# Reading a minibinder interface with a bacterial four-helix bundle

The starting design is a helical minibinder of 92 residues that lays its second helix against the target, a bacterial four-helix bundle protein.

Target sequence: MAHTFKNIKVWQKAHEMVLEVYKVTNKFPHSEKYGLVSQLRRSAASVPTNIVEGYKRKSNKDFAHYLNMADSSLEETKYHLLLANDLGYLNKDNYEELTAVADEVGRMLFGFQQKLTT

Starting design: QVPDKEFIALAQEVIRLAQELELPPQQMLLADAILELDTLVNSPDKSPANQKKIAEARAELQEAVNEAAAKIRASGDEEVKAKLKETLAKMQ

Structure prediction before any mutation:
């Protein structure tokens, strides 16, 4: 079967992270609907979106740019999770679980990029 | 059959060829498959379950190599195609 971006392990893990972000943000205060909920969902979804964008590029420069954007979006997501936790919107278990998933995405993205430079 | 560590190193050569031709999809598929196989091979887990995962990851990497090879052959770059031929011969 022909490969697609869905076969890429870092994309699969990033997609899992996005699904969990949507689940936990459903429980955030309504006052945050257009604030932190929107910002966190956007930054999280940008991670796998940028991986997909890189997959379809026709130059190494554009490819690297989109992988860097995925990395930046992941760091933004980690910050939004920290903020949500400090504001009391995430319980301890959800924060630890989602941070662990985000950290794994980061390790996979780093390892992935390392294979491109070795 | 070529040992897994040598197979990985040769697949990384195929990444470099895909880079010379500016083929991001092939680079991405190769890097993903290499990372998975390399991680499993370096694991201390010697169980039959892990050996099955290694075999599956190696087959996936072979598929990514075959797809990259097809794109490189279609490129018309004779120098890169010659390098590919040498690399693929070693991967057998």

All structures and binding changes described here are computed predictions, and none has been checked by measurement.

At the centre of the interface, binder Met28 sits among target Ile8, Ile51, Tyr55, Phe63 and Phe112. Binder Ala31 and Leu35 extend this nonpolar stripe along helix 2, flanked by salt bridges to target Lys9 and Lys115. Helix 1 reaches the target's C-terminal end, and helix 3 meets target His3.

Each mutant is built from the working design, the best so far, and compared with it. Its substitutions carry forward only if predicted binding improves. Residues belong to the binder unless labelled as the target's.

## M28F/L29F/D38E/T87I

Met28 occupies the central pocket, Leu29 touches target His3 and Tyr55, and Asp38 pairs with target Lys115. Thr87 has no lasting contact.

Think of this set as a predicted downgrade to binding. Both phenylalanines reach more of the target and Glu38 keeps the salt bridge, but Glu22, Pro25 and Leu35 each lose some packing. Two adjacent rings may gain their contacts at the expense of the surrounding fit.

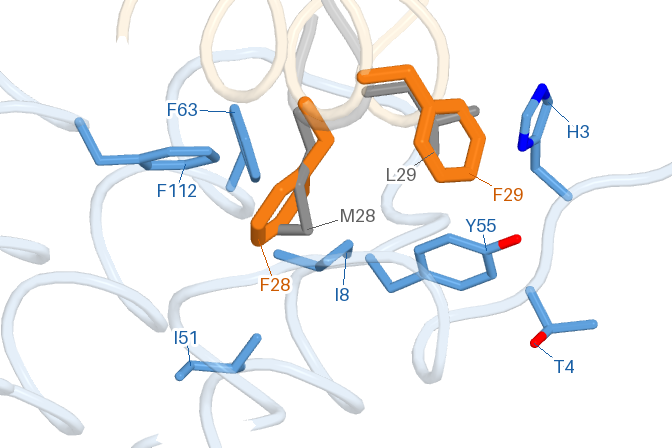
M28F and L29F near target His3, Tyr55 and Phe112, with old side chains gray, new ones orange and target residues blue. The close-ups each come from a single predicted structure, whose polar contacts are dashed; only those that persist from model to model count as bonds in the text.

## P24W/L35Y

Pro24 rests against target Arg57, Lys58 and Phe63, while Leu35 covers target Gly111, Phe112 and Lys115.

The predicted binding outlook is strongly negative. Trp24 spreads along the target loop, but Gln19 and Glu22 lose their hydrogen bonds to target Asn60. Tyr35 trades target Phe112 and Lys115 for target Met108. The large rings plausibly disturb the seating of helix 2.

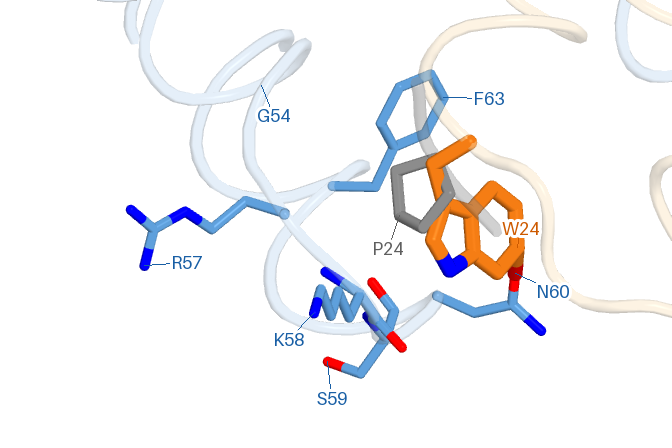
P24W beside target Arg57, Lys58, Asn60 and Phe63.

## P24A/M28S/A31M/D32S

Pro24 meets the target loop, Met28 fills the pocket, and Ala31 faces target Phe112 and Leu116. Asp32 forms a salt bridge with target Lys9.

Judged against the working design, this mutant has greatly diminished predicted binding. It cannot be placed reliably, so its contacts are unknown. Stripping nonpolar surface from the pocket while crowding position 31 is one possible cause.

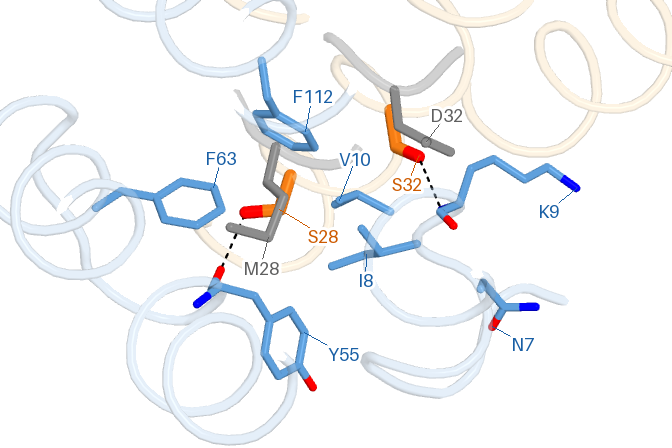
M28S and D32S with target Ile8, Lys9, Tyr55 and Phe112.

## E22H/P24D/E36D/E63Y

Glu22 and Pro24 line the target stretch from Arg57 to Asn60. Glu36 touches target Lys9, and Glu63 touches target His3.

The modelled complex suggests that these substitutions loosen binding. His22 and Asp24 both make hydrogen bonds, and Tyr63 stays on target His3. However, Asp36 scarcely reaches target Lys9, and Gln27 and Glu67 lose hydrogen bonds. The new polar contacts apparently do not repay those losses.

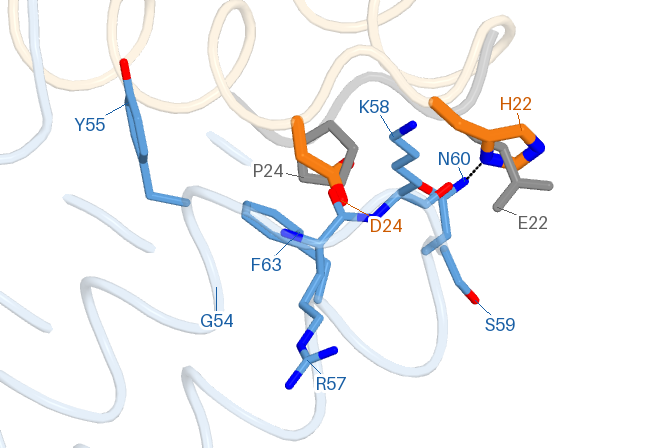
P24D and E22H near target Arg57, Lys58 and Asn60.

## M28Q/L29P

Met28 and Leu29 both lean on target Tyr55, with Met28 also reaching target Phe63 and Phe112.

With this pair, the binder is predicted to hold the target far less firmly, and no dependable arrangement emerges. Glutamine brings a polar amide to a greasy site, and proline lacks the backbone NH that a helix uses for hydrogen bonding. Either could be responsible.

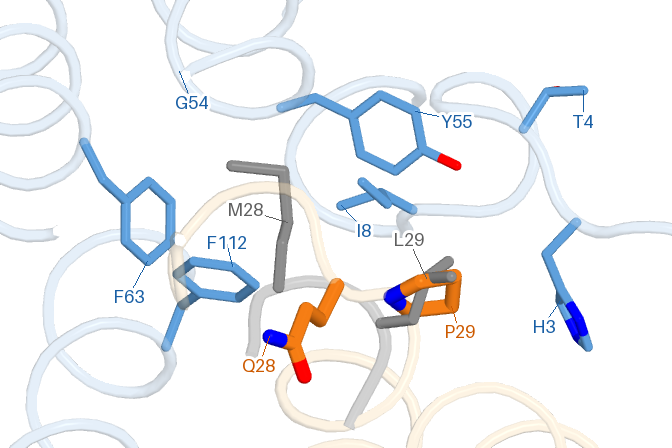
M28Q and L29P laid onto the earlier design's pose, near target His3, Tyr55 and Phe112.

## M28V/I34Q

Met28 reaches as far as target Ile51, while Ile34 lies against target Lys115.

Think of M28V/I34Q as a large downgrade to predicted binding. The complex is too uncertain to read contacts from. Valine is short, branches close to the backbone and favors helices less than methionine does, so it may suit this site poorly.

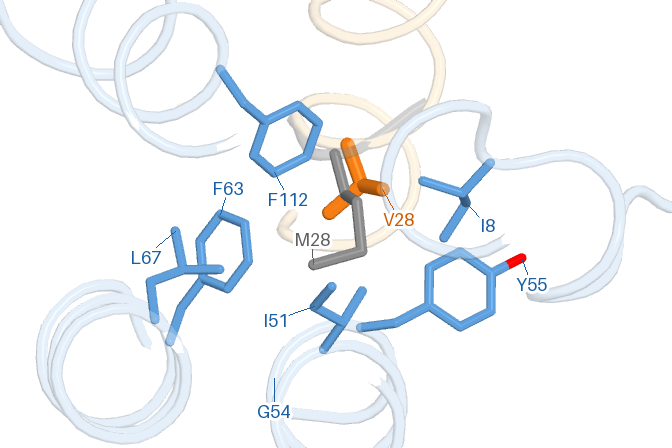
M28V among target Ile8, Ile51, Tyr55, Phe63 and Phe112.

## M28A/L29E/D32N/E60R

Met28 and Leu29 supply nonpolar packing, Asp32 pairs with target Lys9, and Glu60 only grazes target His3.

The computed binding outlook is negative. Ala28 retains only target Tyr55 and Phe63, and Arg60 finds no steady partner. Glu29 hydrogen-bonds to target His3 and Tyr55, and Asn32 to the backbone of target Asn7 and Lys9. These bonds may partly offset the emptier pocket.

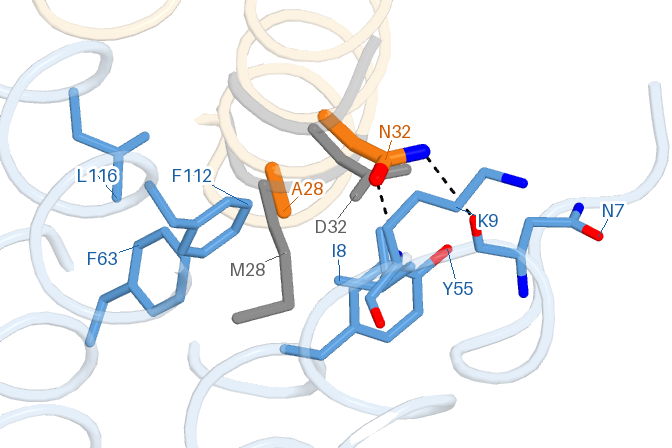
M28A and D32N with target Asn7, Lys9, Tyr55 and Phe63.

## P25Q/A64V

Pro25, near the start of helix 2, touches target Tyr55. Ala64, in helix 3, makes no consistent contact.

Judged against the working design, this pair confers greatly improved predicted binding, and the mutant becomes the new working design. Gln25 still touches target Tyr55, Val64 now reaches target His3, and Glu67 picks up target Ala2. Better packing on the target's N-terminus may help, as may a less constrained backbone at position 25, but the two effects cannot be separated.

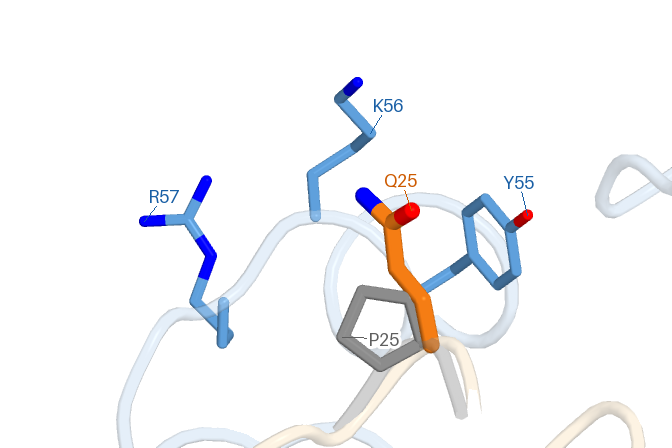
P25Q beside target Tyr55, Lys56 and Arg57.

## P24I/D32S

Pro24 now touches target Lys58 and Phe63. Asp32 lies against target Ile8 and Phe112 and engages target Lys9 through both its charge and its backbone.

The modelled complex suggests that this pair tightens binding, and both substitutions are kept. Ile24 adds target Ser59 and Asn60 to its contacts, probably covering the loop better. Ser32 gives up the salt bridge but keeps the backbone hydrogen bond, so that charge pair appears dispensable here.

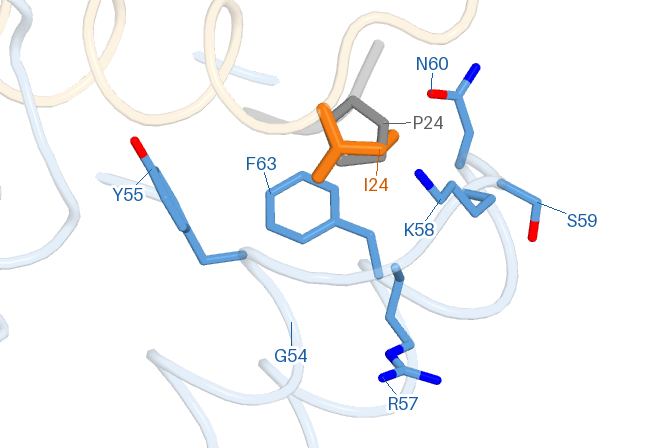
P24I against target Lys58, Ser59, Asn60 and Phe63.

## Q19R/M28F/L29Q/I34A

Gln19 hydrogen-bonds to target Asn60 and Leu116, and Met28 holds the pocket. Leu29 touches target His3 and Tyr55, and Ile34 touches target Lys115.

With these substitutions, the binder is expected to hold the target more firmly, and all four join the working design. Phe28 gains target Gly54, Leu67 and Leu116, while Gln29 hydrogen-bonds to target Tyr55 and the backbone of target Thr4. Arg19 preserves both earlier bonds, and Ala34 nearly lets go of target Lys115.

M28F was earlier part of a losing mutant. Its value may depend on its neighbors, with a flexible polar residue at 29 suiting it better than a second ring, although other positions differ too.

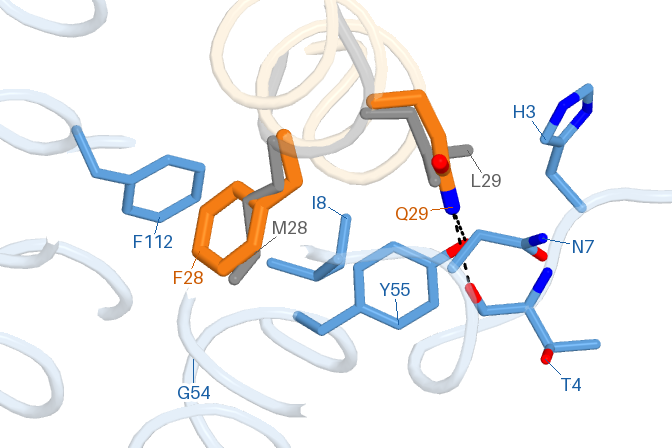
M28F and L29Q with target Thr4, Gly54, Tyr55 and Phe112.

## R19Y/F28Y/A34L/V64S

Arg19 links target Asn60 and Leu116, and Phe28 fills the pocket. Ala34 brushes target Lys115, and Val64 rests on target His3.

Think of this set as a large predicted downgrade to binding. No trustworthy binding geometry is found. Burying the tyrosine hydroxyl could be costly, and serine may give up the packing that Val64 supplies.

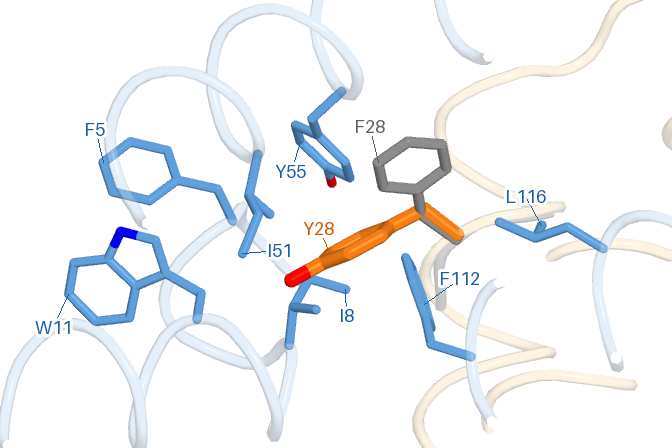
F28Y laid onto the earlier design's pose, among target Ile8, Ile51, Tyr55 and Phe112.

## Q27Y/E67Y

Gln27 hydrogen-bonds to target Asn60 and touches target Phe63. Glu67 hydrogen-bonds to target His3.

The predicted binding outlook is sharply negative. Both tyrosines lie against the target, but neither keeps the original hydrogen bond. Gln12 and Arg16 also lose their bonds to the target's C-terminal backbone. Ring packing seems a poor exchange for these polar links.

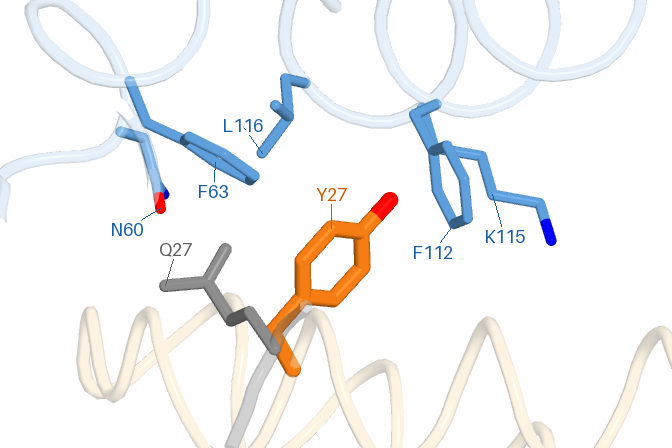
Q27Y near target Asn60, Phe63 and Leu116.

## F28S/A31L

Phe28 and Ala31, a helical turn apart, share target Phe112 and Leu116.

Judged against the working design, the pair confers much diminished predicted binding, and the binder's position becomes uncertain. Added bulk at 31 probably cannot replace a ring at 28, and it may hold the helix away from the target.

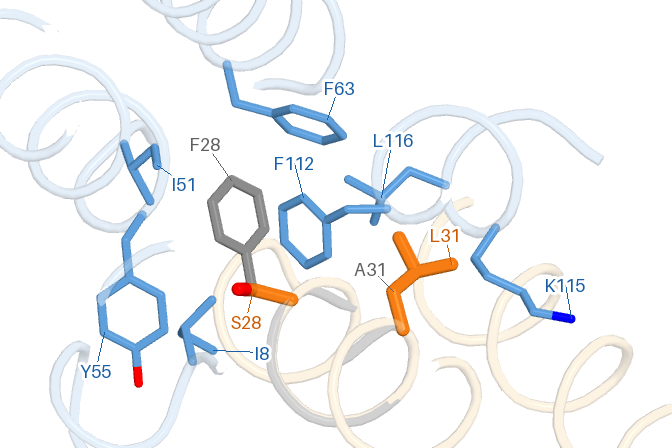
F28S and A31L laid onto the earlier design's pose, near target Phe63, Phe112 and Leu116.

## R19K/A31V

Arg19 bonds to target Asn60 and Leu116, while the methyl group of Ala31 tucks against target Phe112 and Leu116.

The modelled complex suggests that these substitutions loosen binding greatly. Lys19 keeps both hydrogen bonds, and Val31 adds target Lys115. Yet Phe28 loses packing with target Leu116, Gln29 with target Tyr55, and Ser32 with target Phe112. Even a modest enlargement at 31 may act as a wedge, though Lys19 could contribute.

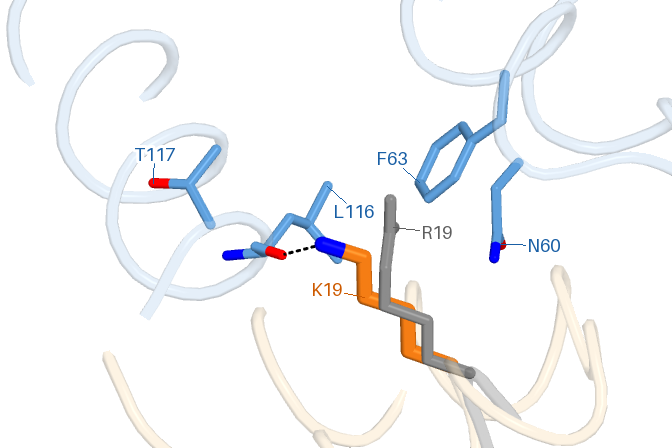
R19K beside target Asn60, Phe63 and Leu116.

## Q12R/D38A

Both original residues engage target Lys115: Gln12 bonds to its backbone and Asp38 pairs with its charge.

With Q12R/D38A, the binder is predicted to hold the target much less firmly, and its contacts cannot be assigned. Removing an acid while adding a positive charge near that lysine is probably unfavorable.

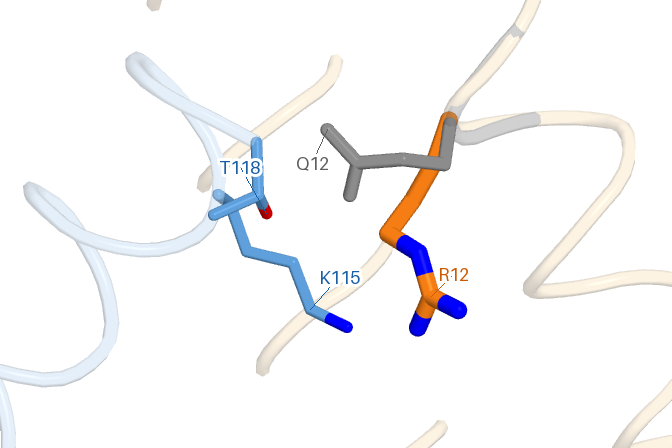
Q12R laid onto the earlier design's pose, beside target Lys115 and Thr118.

## F28L/A34Q

Phe28 lies among the rings of target Tyr55, Phe63 and Phe112. Ala34 makes only glancing contact with target Lys115.

Think of this pair as a major downgrade to computed binding. The model settles on no reliable complex. Leucine is nonpolar but lacks the reach and flat face of phenylalanine, so shape may matter here, although Gln34 could share the blame.

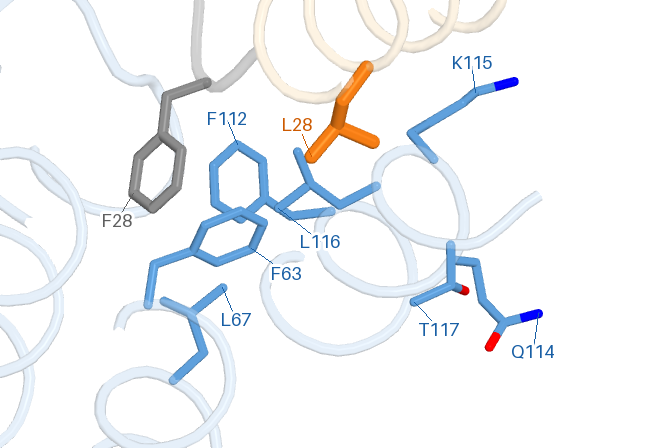
F28L laid onto the earlier design's pose, near target Phe63, Leu67 and Phe112.

## R16K/E22N/Q29D/N42S

Arg16 bonds to target Thr118, Glu22 to target Asn60, and Gln29 to target Thr4 and Tyr55. Asn42 has no regular partner on the target.

The modelled binding outlook is strongly negative. Lys16 loses its hold, and Asp29 keeps only packing with target His3. Asn22 still bonds to target Asn60, and Ser42 remains unengaged. The shorter side chains at 16 and 29 likely fail to reach their former hydrogen-bond partners.

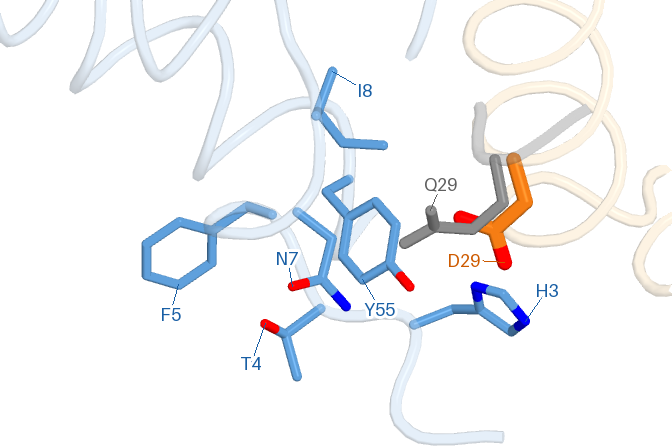
Q29D with target His3, Thr4, Ile8 and Tyr55.

## F28Y/Q29K/D38E/E63L

Phe28 and Gln29 both meet target Tyr55, Asp38 pairs with target Lys115, and Glu63 touches target His3.

Judged against the working design, this mutant has far weaker predicted binding and no well-defined placement. Tyr28 again accompanies a large loss, consistent with a pocket that disfavors a hydroxyl, though three other substitutions come with it each time.

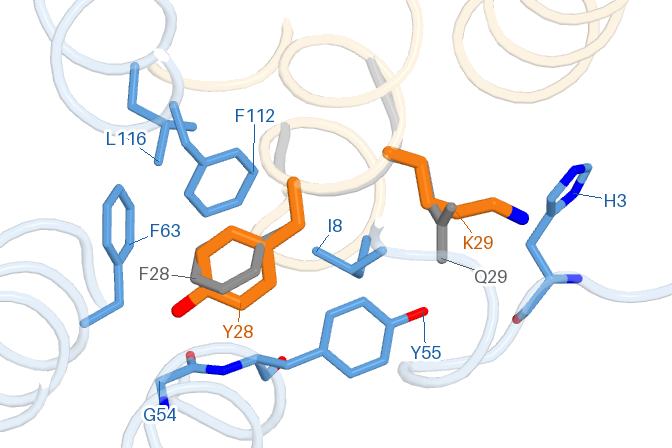
F28Y and Q29K laid onto the earlier design's pose, near target His3, Tyr55 and Phe112.

## Q25W/A31E

Gln25 rests on target Tyr55, and Ala31 faces target Phe112 and Leu116.

The modelling suggests that this pair loosens binding severely, leaving the interface unresolved. Glutamate would push both bulk and charge against a nonpolar surface, and tryptophan may be hard to fit at 25.

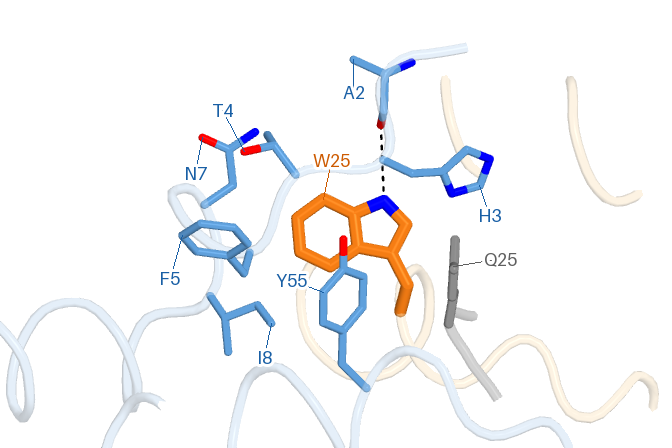
Q25W near target His3, Phe5 and Tyr55.

## The final design

The best design overall carries Q19R/P24I/P25Q/M28F/L29Q/D32S/I34A/A64V. It is predicted to bind far better than the starting design, and its interface is modelled with confidence.

Final sequence: QVPDKEFIALAQEVIRLARELELIQQQFQLASAALELDTLVNSPDKSPANQKKIAEARAELQEVVNEAAAKIRASGDEEVKAKLKETLAKMQ

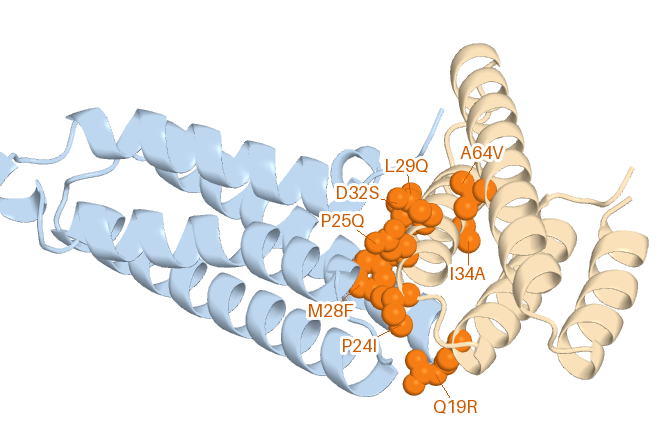
The whole final complex, with the target pale blue, the binder pale orange and side chains that differ from the start as orange spheres.

## What this target wants from a binder

Every mutant combines substitutions, so preferences at single positions are inferences. The predictions favor a nonpolar stripe on helix 2: isoleucine at 24 against the target loop, phenylalanine at 28 in the aromatic pocket, and a small alanine at 31 with leucine at 35 over target Phe112.

Around that stripe, they favor polar side chains with the right reach. Gln27 bonds to target Asn60, Gln29 to target Thr4 and Tyr55, and Ser32 to the backbone of target Lys9, while Asp38 pairs with target Lys115. Gln12, Arg16 and Arg19 hold the target's C-terminal backbone. Gln25 on target Tyr55 and Val64 on target His3 together bring the largest predicted gain.

The predictions disfavor anything larger than alanine at 31, small or polar residues at 28 (tyrosine included), proline or charge at 29, and rings in place of the hydrogen-bonding residues at the rim. Extra contact at one position appears to be worth little when it unseats the rest of the interface.